A nanobody against an HPr-related protein

How does a binder cover a greasy helical patch when charged and polar side chains crowd its edge? Nonpolar surface favors burial, while polar groups pay for leaving water unless they find a partner. That is the problem posed by this site on an HPr-related phosphotransferase system protein from Eubacteriales.

The target: MKTLTARIKVPEGLHVKPASKIFMEARKYGCRITAFGSERQADCKNIMELLSLEAAFGEELRFEFDGAGEEKAREAFKLLLRET

The starting nanobody: QVQLVESGGGLVQAGDSLRLSCAASGRTFSDYGYGWFRQALGKEREFVAVIFPRRGTIYYTDSVKGRFTISRDNAKNTVYLQMNSLKPEDTAVYYCARGDYVPVPGTRYRKQSIYWGQGTQVTVSS

This is the structural model for those sequences.
Amino acid sequence: MKTLTARIKVPEGLHVKPASKIFMEARKYGCRITAFGSERQADCKNIMELLSLEAAFGEELRFEFDGAGEEKAREAFKLLLRET
Amino acid sequence: QVQLVESGGGLVQAGDSLRLSCAASGRTFSDYGYGWFRQALGKEREFVAVIFPRRGTIYYTDSVKGRFTISRDNAKNTVYLQMNSLKPEDTAVYYCARGDYVPVPGTRYRKQSIYWGQGTQVTVSS
């Protein structure tokens, strides 16, 4: 299992555009990819769950990558989340 | 236990408006997130709009932004989707969804569990 922590840098928070980027990237890998907010978690392969985090600007999310391709997924998310 | 009943679908012309309704049964209507999804023939069910309870956040998929409006009436336990400037591409079965925040066993976290209505057909002819 690999992990990554990132803050939401988009003023509107984790809205449809950044959530869709996470969703589409997550679907490229066979591992489980889970995002954790302050009190909620989301399967990154499910757009409704990601939006349900209601993550705000500046909020820190922790990602867990568990399974096949976990290191490649974490590296891809590291680049993706730098831009969102 | 939870029943979501959609209504308001039908056959309309491109450019027309249509309002979908979703009557939700049960207690604590205002505690849940609600949304609309759609499924065109031969395609996966896709996200359209959602309204969440925590911050009242509303999201739309890009293809409907500016044309569709989700709203809720807590007194009537009803969620609406106002669809303006309809296009043939909007043709689909539209599903109401309720998102419950359920505990994840052995953790301090919650996640969504989704309940679906039976759907209402919207057909937009050119």

Every structure and binding effect here comes from computation, with nothing measured. Numbering runs sequentially along each chain, without an antibody scheme. Each step makes one or more swaps in the reference, the best binder so far.

Step 1. We begin in CDR3 with T107I/Y109F/R110T. T107 grazes the target's Q41, Y109 lies against its F36, E39, R40 and Q41, and R110 pairs backbone to backbone with E39 and Q41. The prediction places this variant far below the reference. No reliable pose emerges. The swaps may disturb the loop's backbone pairing, but we cannot single one out.

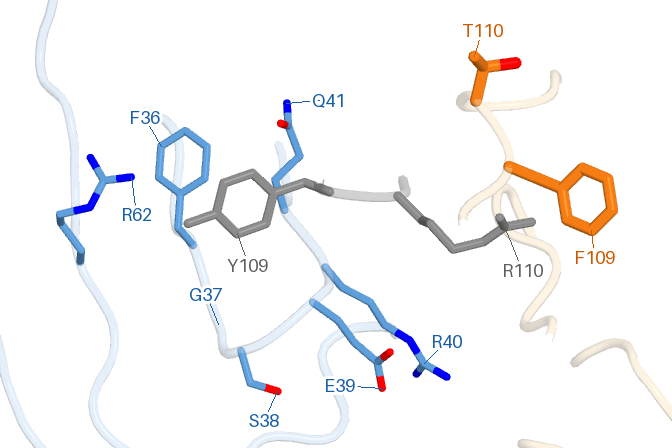
Y109F and R110T laid onto the earlier pose near target F36 and E39 to Q41, with old side chains gray, new ones orange and target residues blue. These views use one predicted model apiece and draw its polar contacts as dashes; the text follows the consensus of the predictions, so the two can differ.

Step 2. Next is F29S/T57S. In CDR1, F29 has no steady contact, and in CDR2, T57 only brushes the target's E54. Applied to the reference, the pair is predicted to favor binding, and we carry it forward. S29 stays uninvolved, but S57 packs and hydrogen-bonds with E54, and the binder's framework F37 reaches target I47. Perhaps serine positions its hydroxyl more easily, though neither swap is isolated.

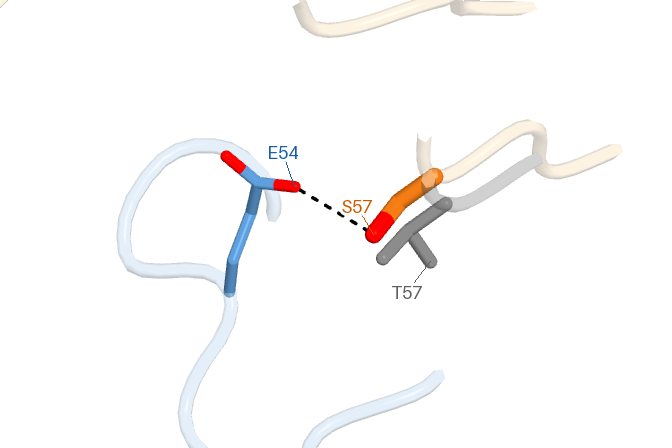
T57S beside target E54.

Step 3. F52Y adds a hydroxyl to a CDR2 ring resting on the target's M48, L51, S52 and E54. For this binder, the swap is expected to hinder binding. Tyrosine trades the packing on M48 for a hydrogen bond to its backbone, which probably fails to repay the cost of burying a polar group.

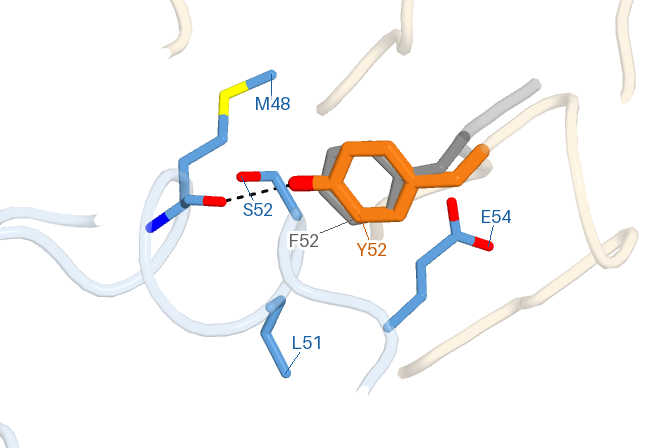
F52Y among target M48, L51, S52 and E54.

Step 4. Now take R55Y/G56W/Y109F. R55 packs and hydrogen-bonds with target E54, G56 skims it, and Y109 covers target F36 and E39 to Q41. In summary, the model predicts a setback. F109 keeps its contacts, Y55 retains only a backbone hydrogen bond, and W56 finds no steady partner. A looser hold on E54 may be responsible.

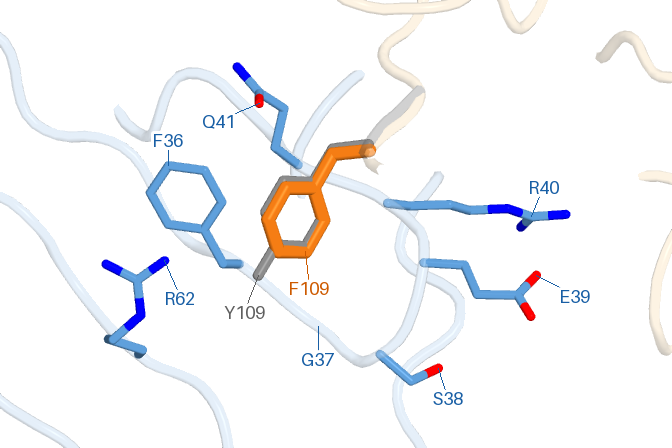
Y109F against target F36 and E39 to Q41.

Step 5. Y101F alters a CDR3 ring that packs on the target's R40 and S52 and hydrogen-bonds to R40. Under this swap, the modelled interface becomes stronger, giving us a new reference. Phenylalanine loses the bond and keeps the packing. The hydroxyl apparently costs more to take out of water than it earns.

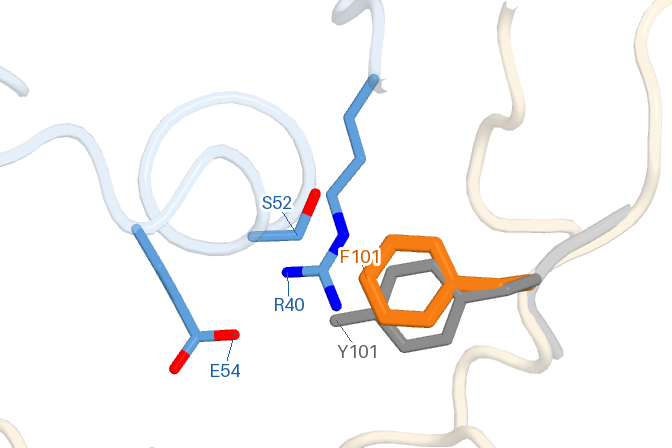
Y101F near target R40, S52 and E54.

Step 6. Consider R55P/Y109L. R55 leans on target E54, close to the like charge of target R40, while Y109 spans target F36 and E39 to Q41. The computed ranking puts the pair below the reference. P55 loses steady contact, and L109 holds only F36 and E39. The binder's R54 gains a salt bridge to target E54, but this seemingly cannot offset the thinner packing.

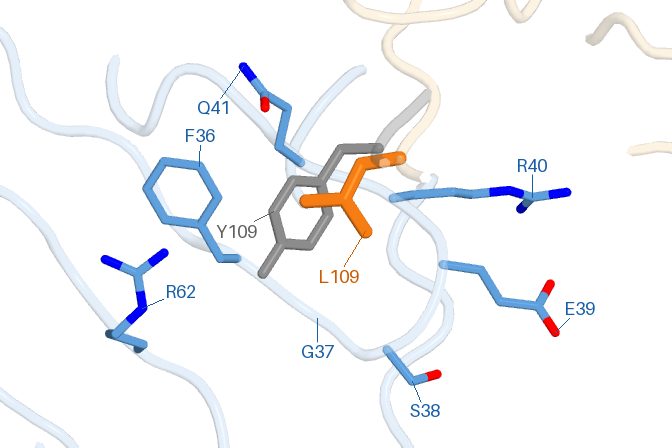
Y109L against target F36 and E39 to Q41.

Step 7. In F101P/K111E, we replace the ring on target R40 and S52, and a CDR3 lysine salt-bridged to target E49. Applied together, they strongly disfavor predicted binding. The pose shifts, P101 touches only R40, and E111 has no steady partner. Repulsion from E49 is a plausible cause, as is proline's constraint on the loop.

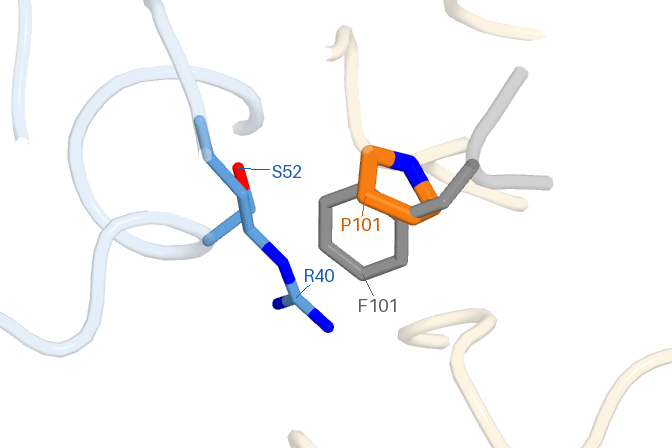
F101P near target R40 and S52.

Step 8. D31Y/S57G/R108L involves all three CDRs. D31 forms a salt bridge with target R40, S57 bonds to target E54, and R108 grazes target S38 and E39. For this binder, the trio is expected to hinder binding severely. None of the new residues holds a contact, the pose moves, and packing on target I47 and L51 diminishes. Losing two polar anchors may unseat the binder.

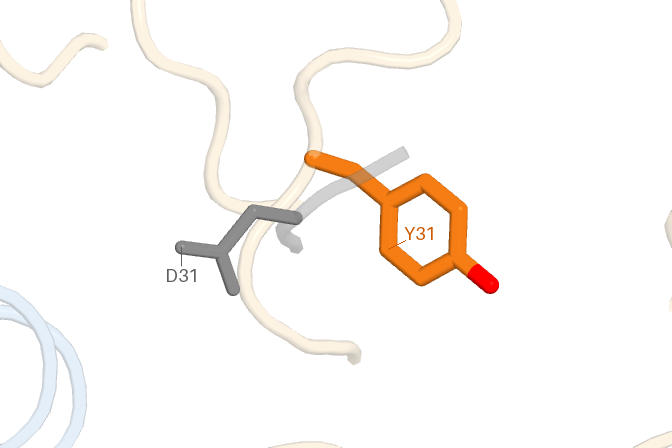
D31Y, with the old binder laid onto the new pose and no target residue close enough to draw.

Step 9. I114S changes a CDR3 residue that sits on the target's M48. The computed verdict is a large setback. Serine makes no steady contact, and the binder's V50 and S57 lose packing on target L51 and E54. The spread of these losses suggests that nonpolar bulk here supports the surrounding interface.

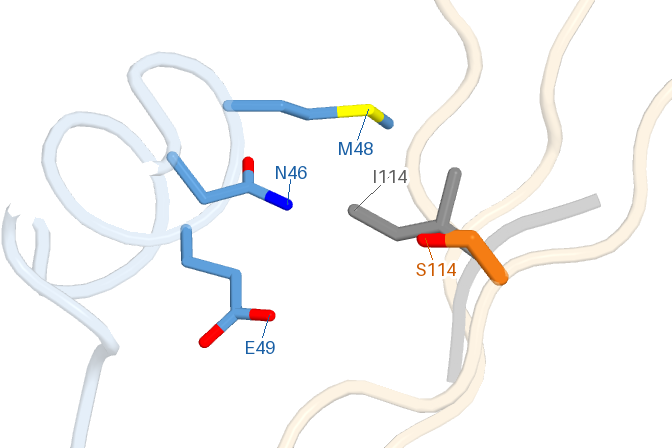
I114S near target N46, M48 and E49.

Step 10. With F52L/I114L, both positions stay nonpolar. F52 contacts the target's L51, S52 and E54, and I114 its M48. Under these swaps, the predicted interface becomes weaker. Both leucines keep those partners, yet the binder's D31 loses its salt bridge, and its F37 and V50 lose packing. Shape probably matters as well as greasiness.

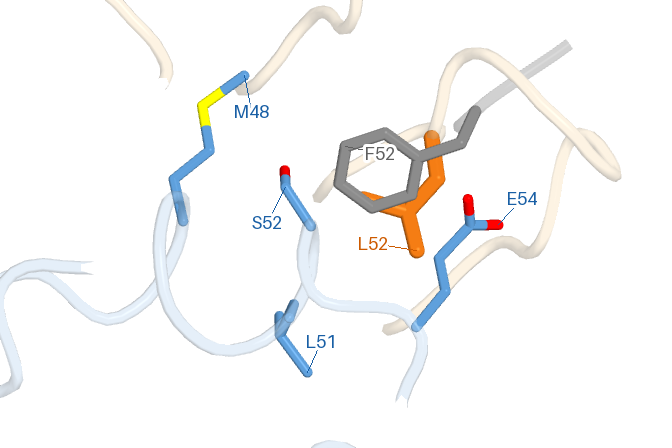
F52L among target M48, L51, S52 and E54.

Step 11. Here R55Y comes alone, replacing the arginine on target E54 and near target R40. The prediction places it about level with the reference, which we keep. Tyrosine packs on both residues and hydrogen-bonds to target E39, apparently an even trade. That points toward the other swaps in step 4, although the reference has since changed.

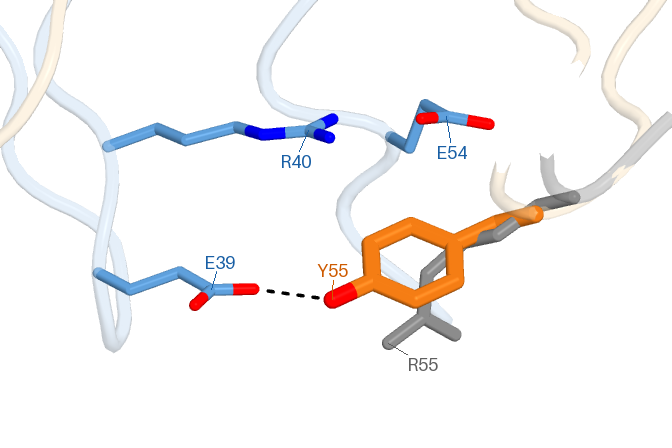
R55Y beside target E39, R40 and E54.

Step 12. Next comes S57T/Y59K/F101K. S57 bonds to target E54, Y59 in CDR2 covers target H15, V16 and L51, and F101 rests on target R40 and S52. Applied to the reference, the set heavily disfavors binding in the model. No trustworthy pose is found. Lysines likely suit these ring positions poorly, with one facing nonpolar surface and the other an arginine.

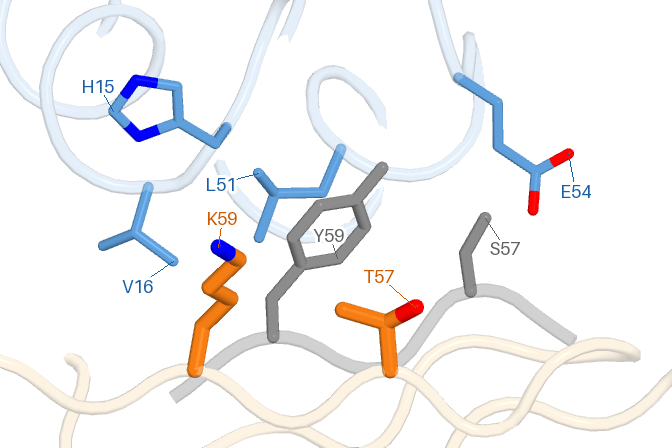
Y59K and S57T near target H15, V16, L51 and E54.

Step 13. D31E/R55H modifies the salt bridge to target R40 and the arginine lying on target E54. For this binder, the pair is predicted to hinder binding. H55 still packs on E54 and adds a backbone hydrogen bond, but E31 loses the bridge. The charge is the same, so side-chain length may be what counts.

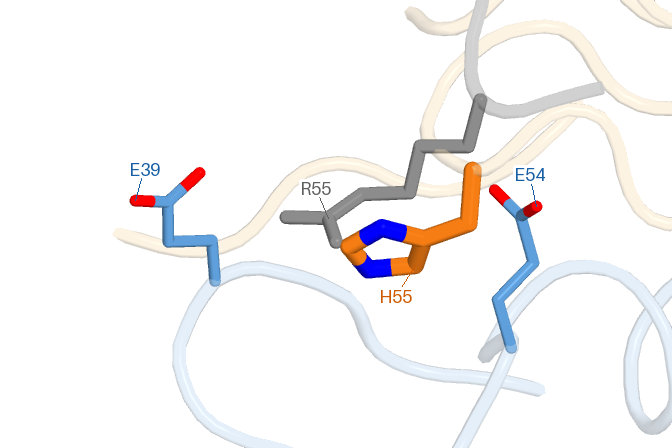
R55H beside target E39 and E54.

Step 14. In F52Y/R108G, F52 starts against the target's L51, S52 and E54, with R108 barely reaching its S38 and E39. The predicted summary is a setback. Y52 again bonds to the backbone of target M48, while G108 merely grazes E39. As in step 3, the buried hydroxyl is the likely culprit.

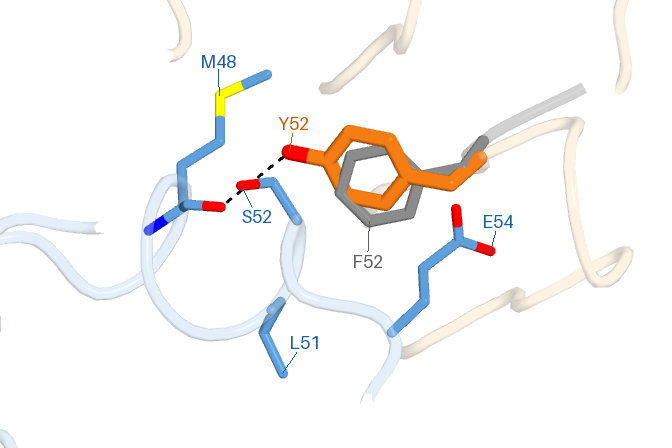
F52Y with target M48, L51, S52 and E54.

Step 15. Now for Y34K/S57Y/V104I. Y34 in CDR1 brushes target M48, S57 bonds to target E54, and V104 in CDR3 packs on target Q41. Under these swaps, the modelled interface becomes much weaker. I104 and Y57 still pack, but the hydrogen bond from 57 disappears, K34 has no partner, and contacts with target I47 and L51 fall away. Bulk at 57 or charge near M48 could explain it.

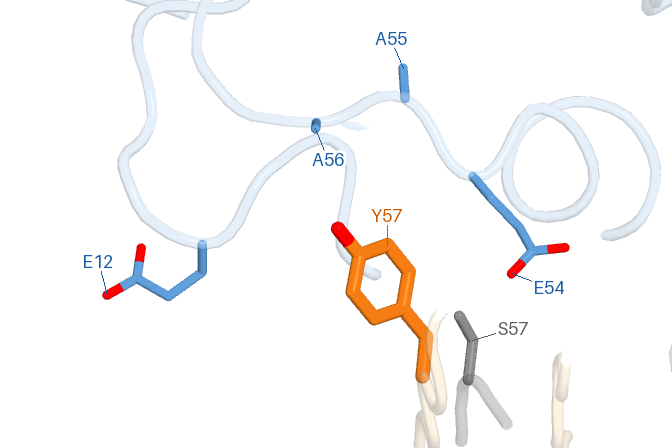
S57Y near target E12, E54, A55 and A56.

Step 16. S113E puts a charge at a CDR3 position with no steady target contact. The calculation places it roughly level with the reference, and it is not retained. Glutamate finds no partner either and presumably remains in water.

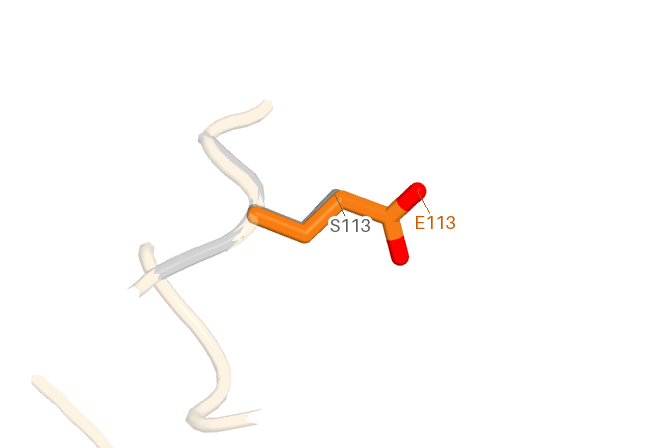
S113E, with no target residue close enough to draw.

Step 17. Take Y59F/R108Y/Y109V. Y59 covers target H15, V16 and L51, R108 skims target S38 and E39, and Y109 spans target F36 and E39 to Q41. Applied together, they are about neutral for predicted binding, so the reference stands. F59 and V109 keep their partners, Y108 packs on S38, and the binder's I114 leaves target M48. Neither tyrosine hydroxyl seems essential, though gains and losses could cancel.

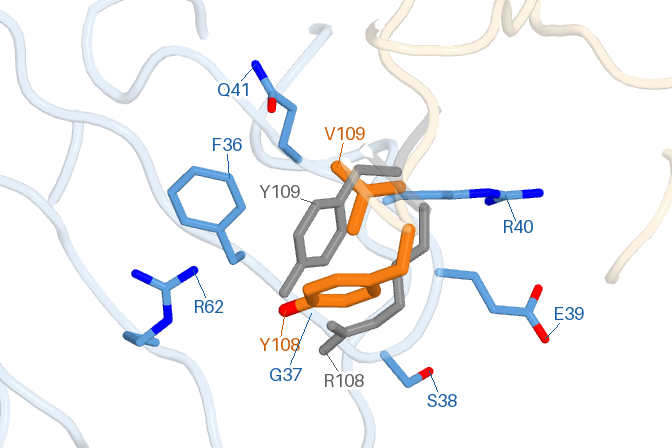
Y109V and R108Y near target F36 and S38 to Q41.

Step 18. G99A/Q112N/S113E lies within CDR3. G99 grazes target M48, Q112 packs on target S52, and S113 holds nothing. For this binder, the set is predicted to help binding, and it becomes the reference. A99 still only grazes, but N112 hydrogen-bonds to S52 and packs on target E49. The binder's F52 gains target M48 as I114 loses it. Since S113E alone is neutral, the shorter amide or a stiffer loop from alanine probably explains the gain.

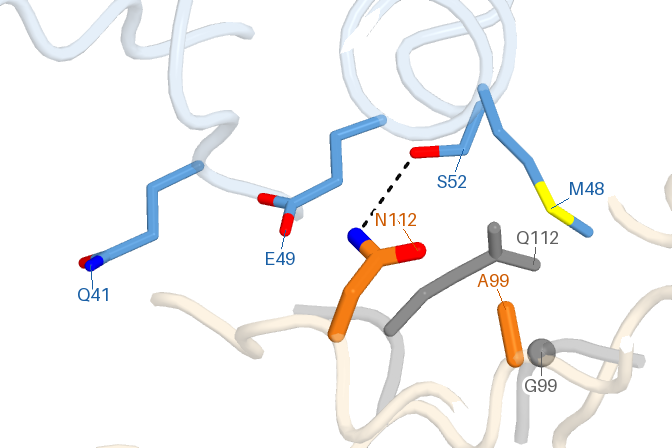
Q112N and G99A near target Q41, M48, E49 and S52.

Step 19. P53L/F101Y replaces a CDR2 proline that skims target R40 and E54, and the ring on target R40 and S52. In summary, we have a predicted setback. L53 has no steady contact, while Y101 keeps the packing and hydrogen-bonds to S52. The hydroxyl's cost fits step 5, but losing proline's rigidity may contribute.

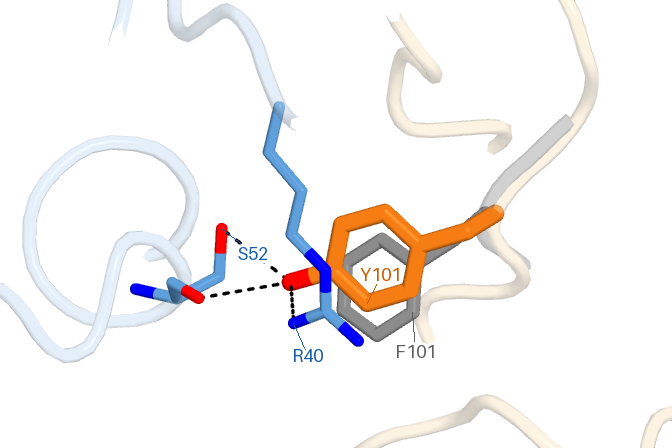
F101Y beside target R40 and S52.

The best design overall comes from step 18 and carries F29S/T57S/G99A/Y101F/Q112N/S113E. It is predicted to bind far better than the start, with a confidently modelled interface.

Its sequence: QVQLVESGGGLVQAGDSLRLSCAASGRTSSDYGYGWFRQALGKEREFVAVIFPRRGSIYYTDSVKGRFTISRDNAKNTVYLQMNSLKPEDTAVYYCARADFVPVPGTRYRKNEIYWGQGTQVTVSS

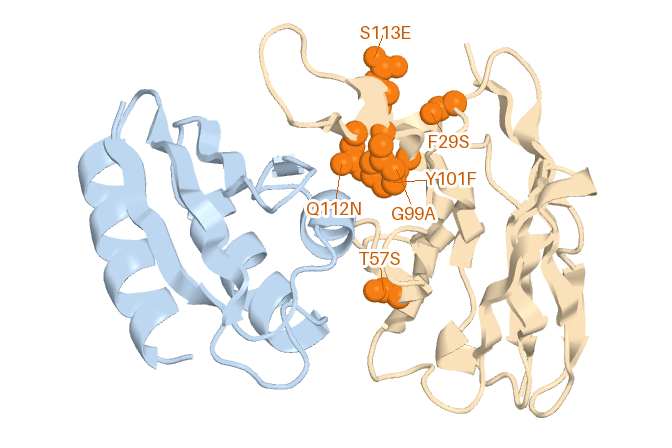
The final complex, with the target pale blue, the binder pale orange and side chains that differ from the start as orange spheres.

So what does this target want? The predictions favor nonpolar cover for its V16, I47, M48 and L51, supplied by the binder's F37, F47, V50, F52 and an aromatic ring at 59. They prefer phenylalanine to tyrosine at binder positions 52 and 101, and isoleucine to serine at 114.

Around that patch, the favored designs use short polar side chains: D31 for target R40, S57 for target E54 and N112 for target S52, though none is tested alone. The binder's CDR3 lies along target E39 to Q41, with packing from 109 and backbone pairing from 110. Binder positions 55 and 113 show some tolerance.

The predictions argue against burying a hydroxyl just to add a hydrogen bond. Less certainly, because these swaps come in groups, they warn against lysine in place of the interface rings, a negative charge at 111 facing target E49, and resizing the binder's D31 or S57.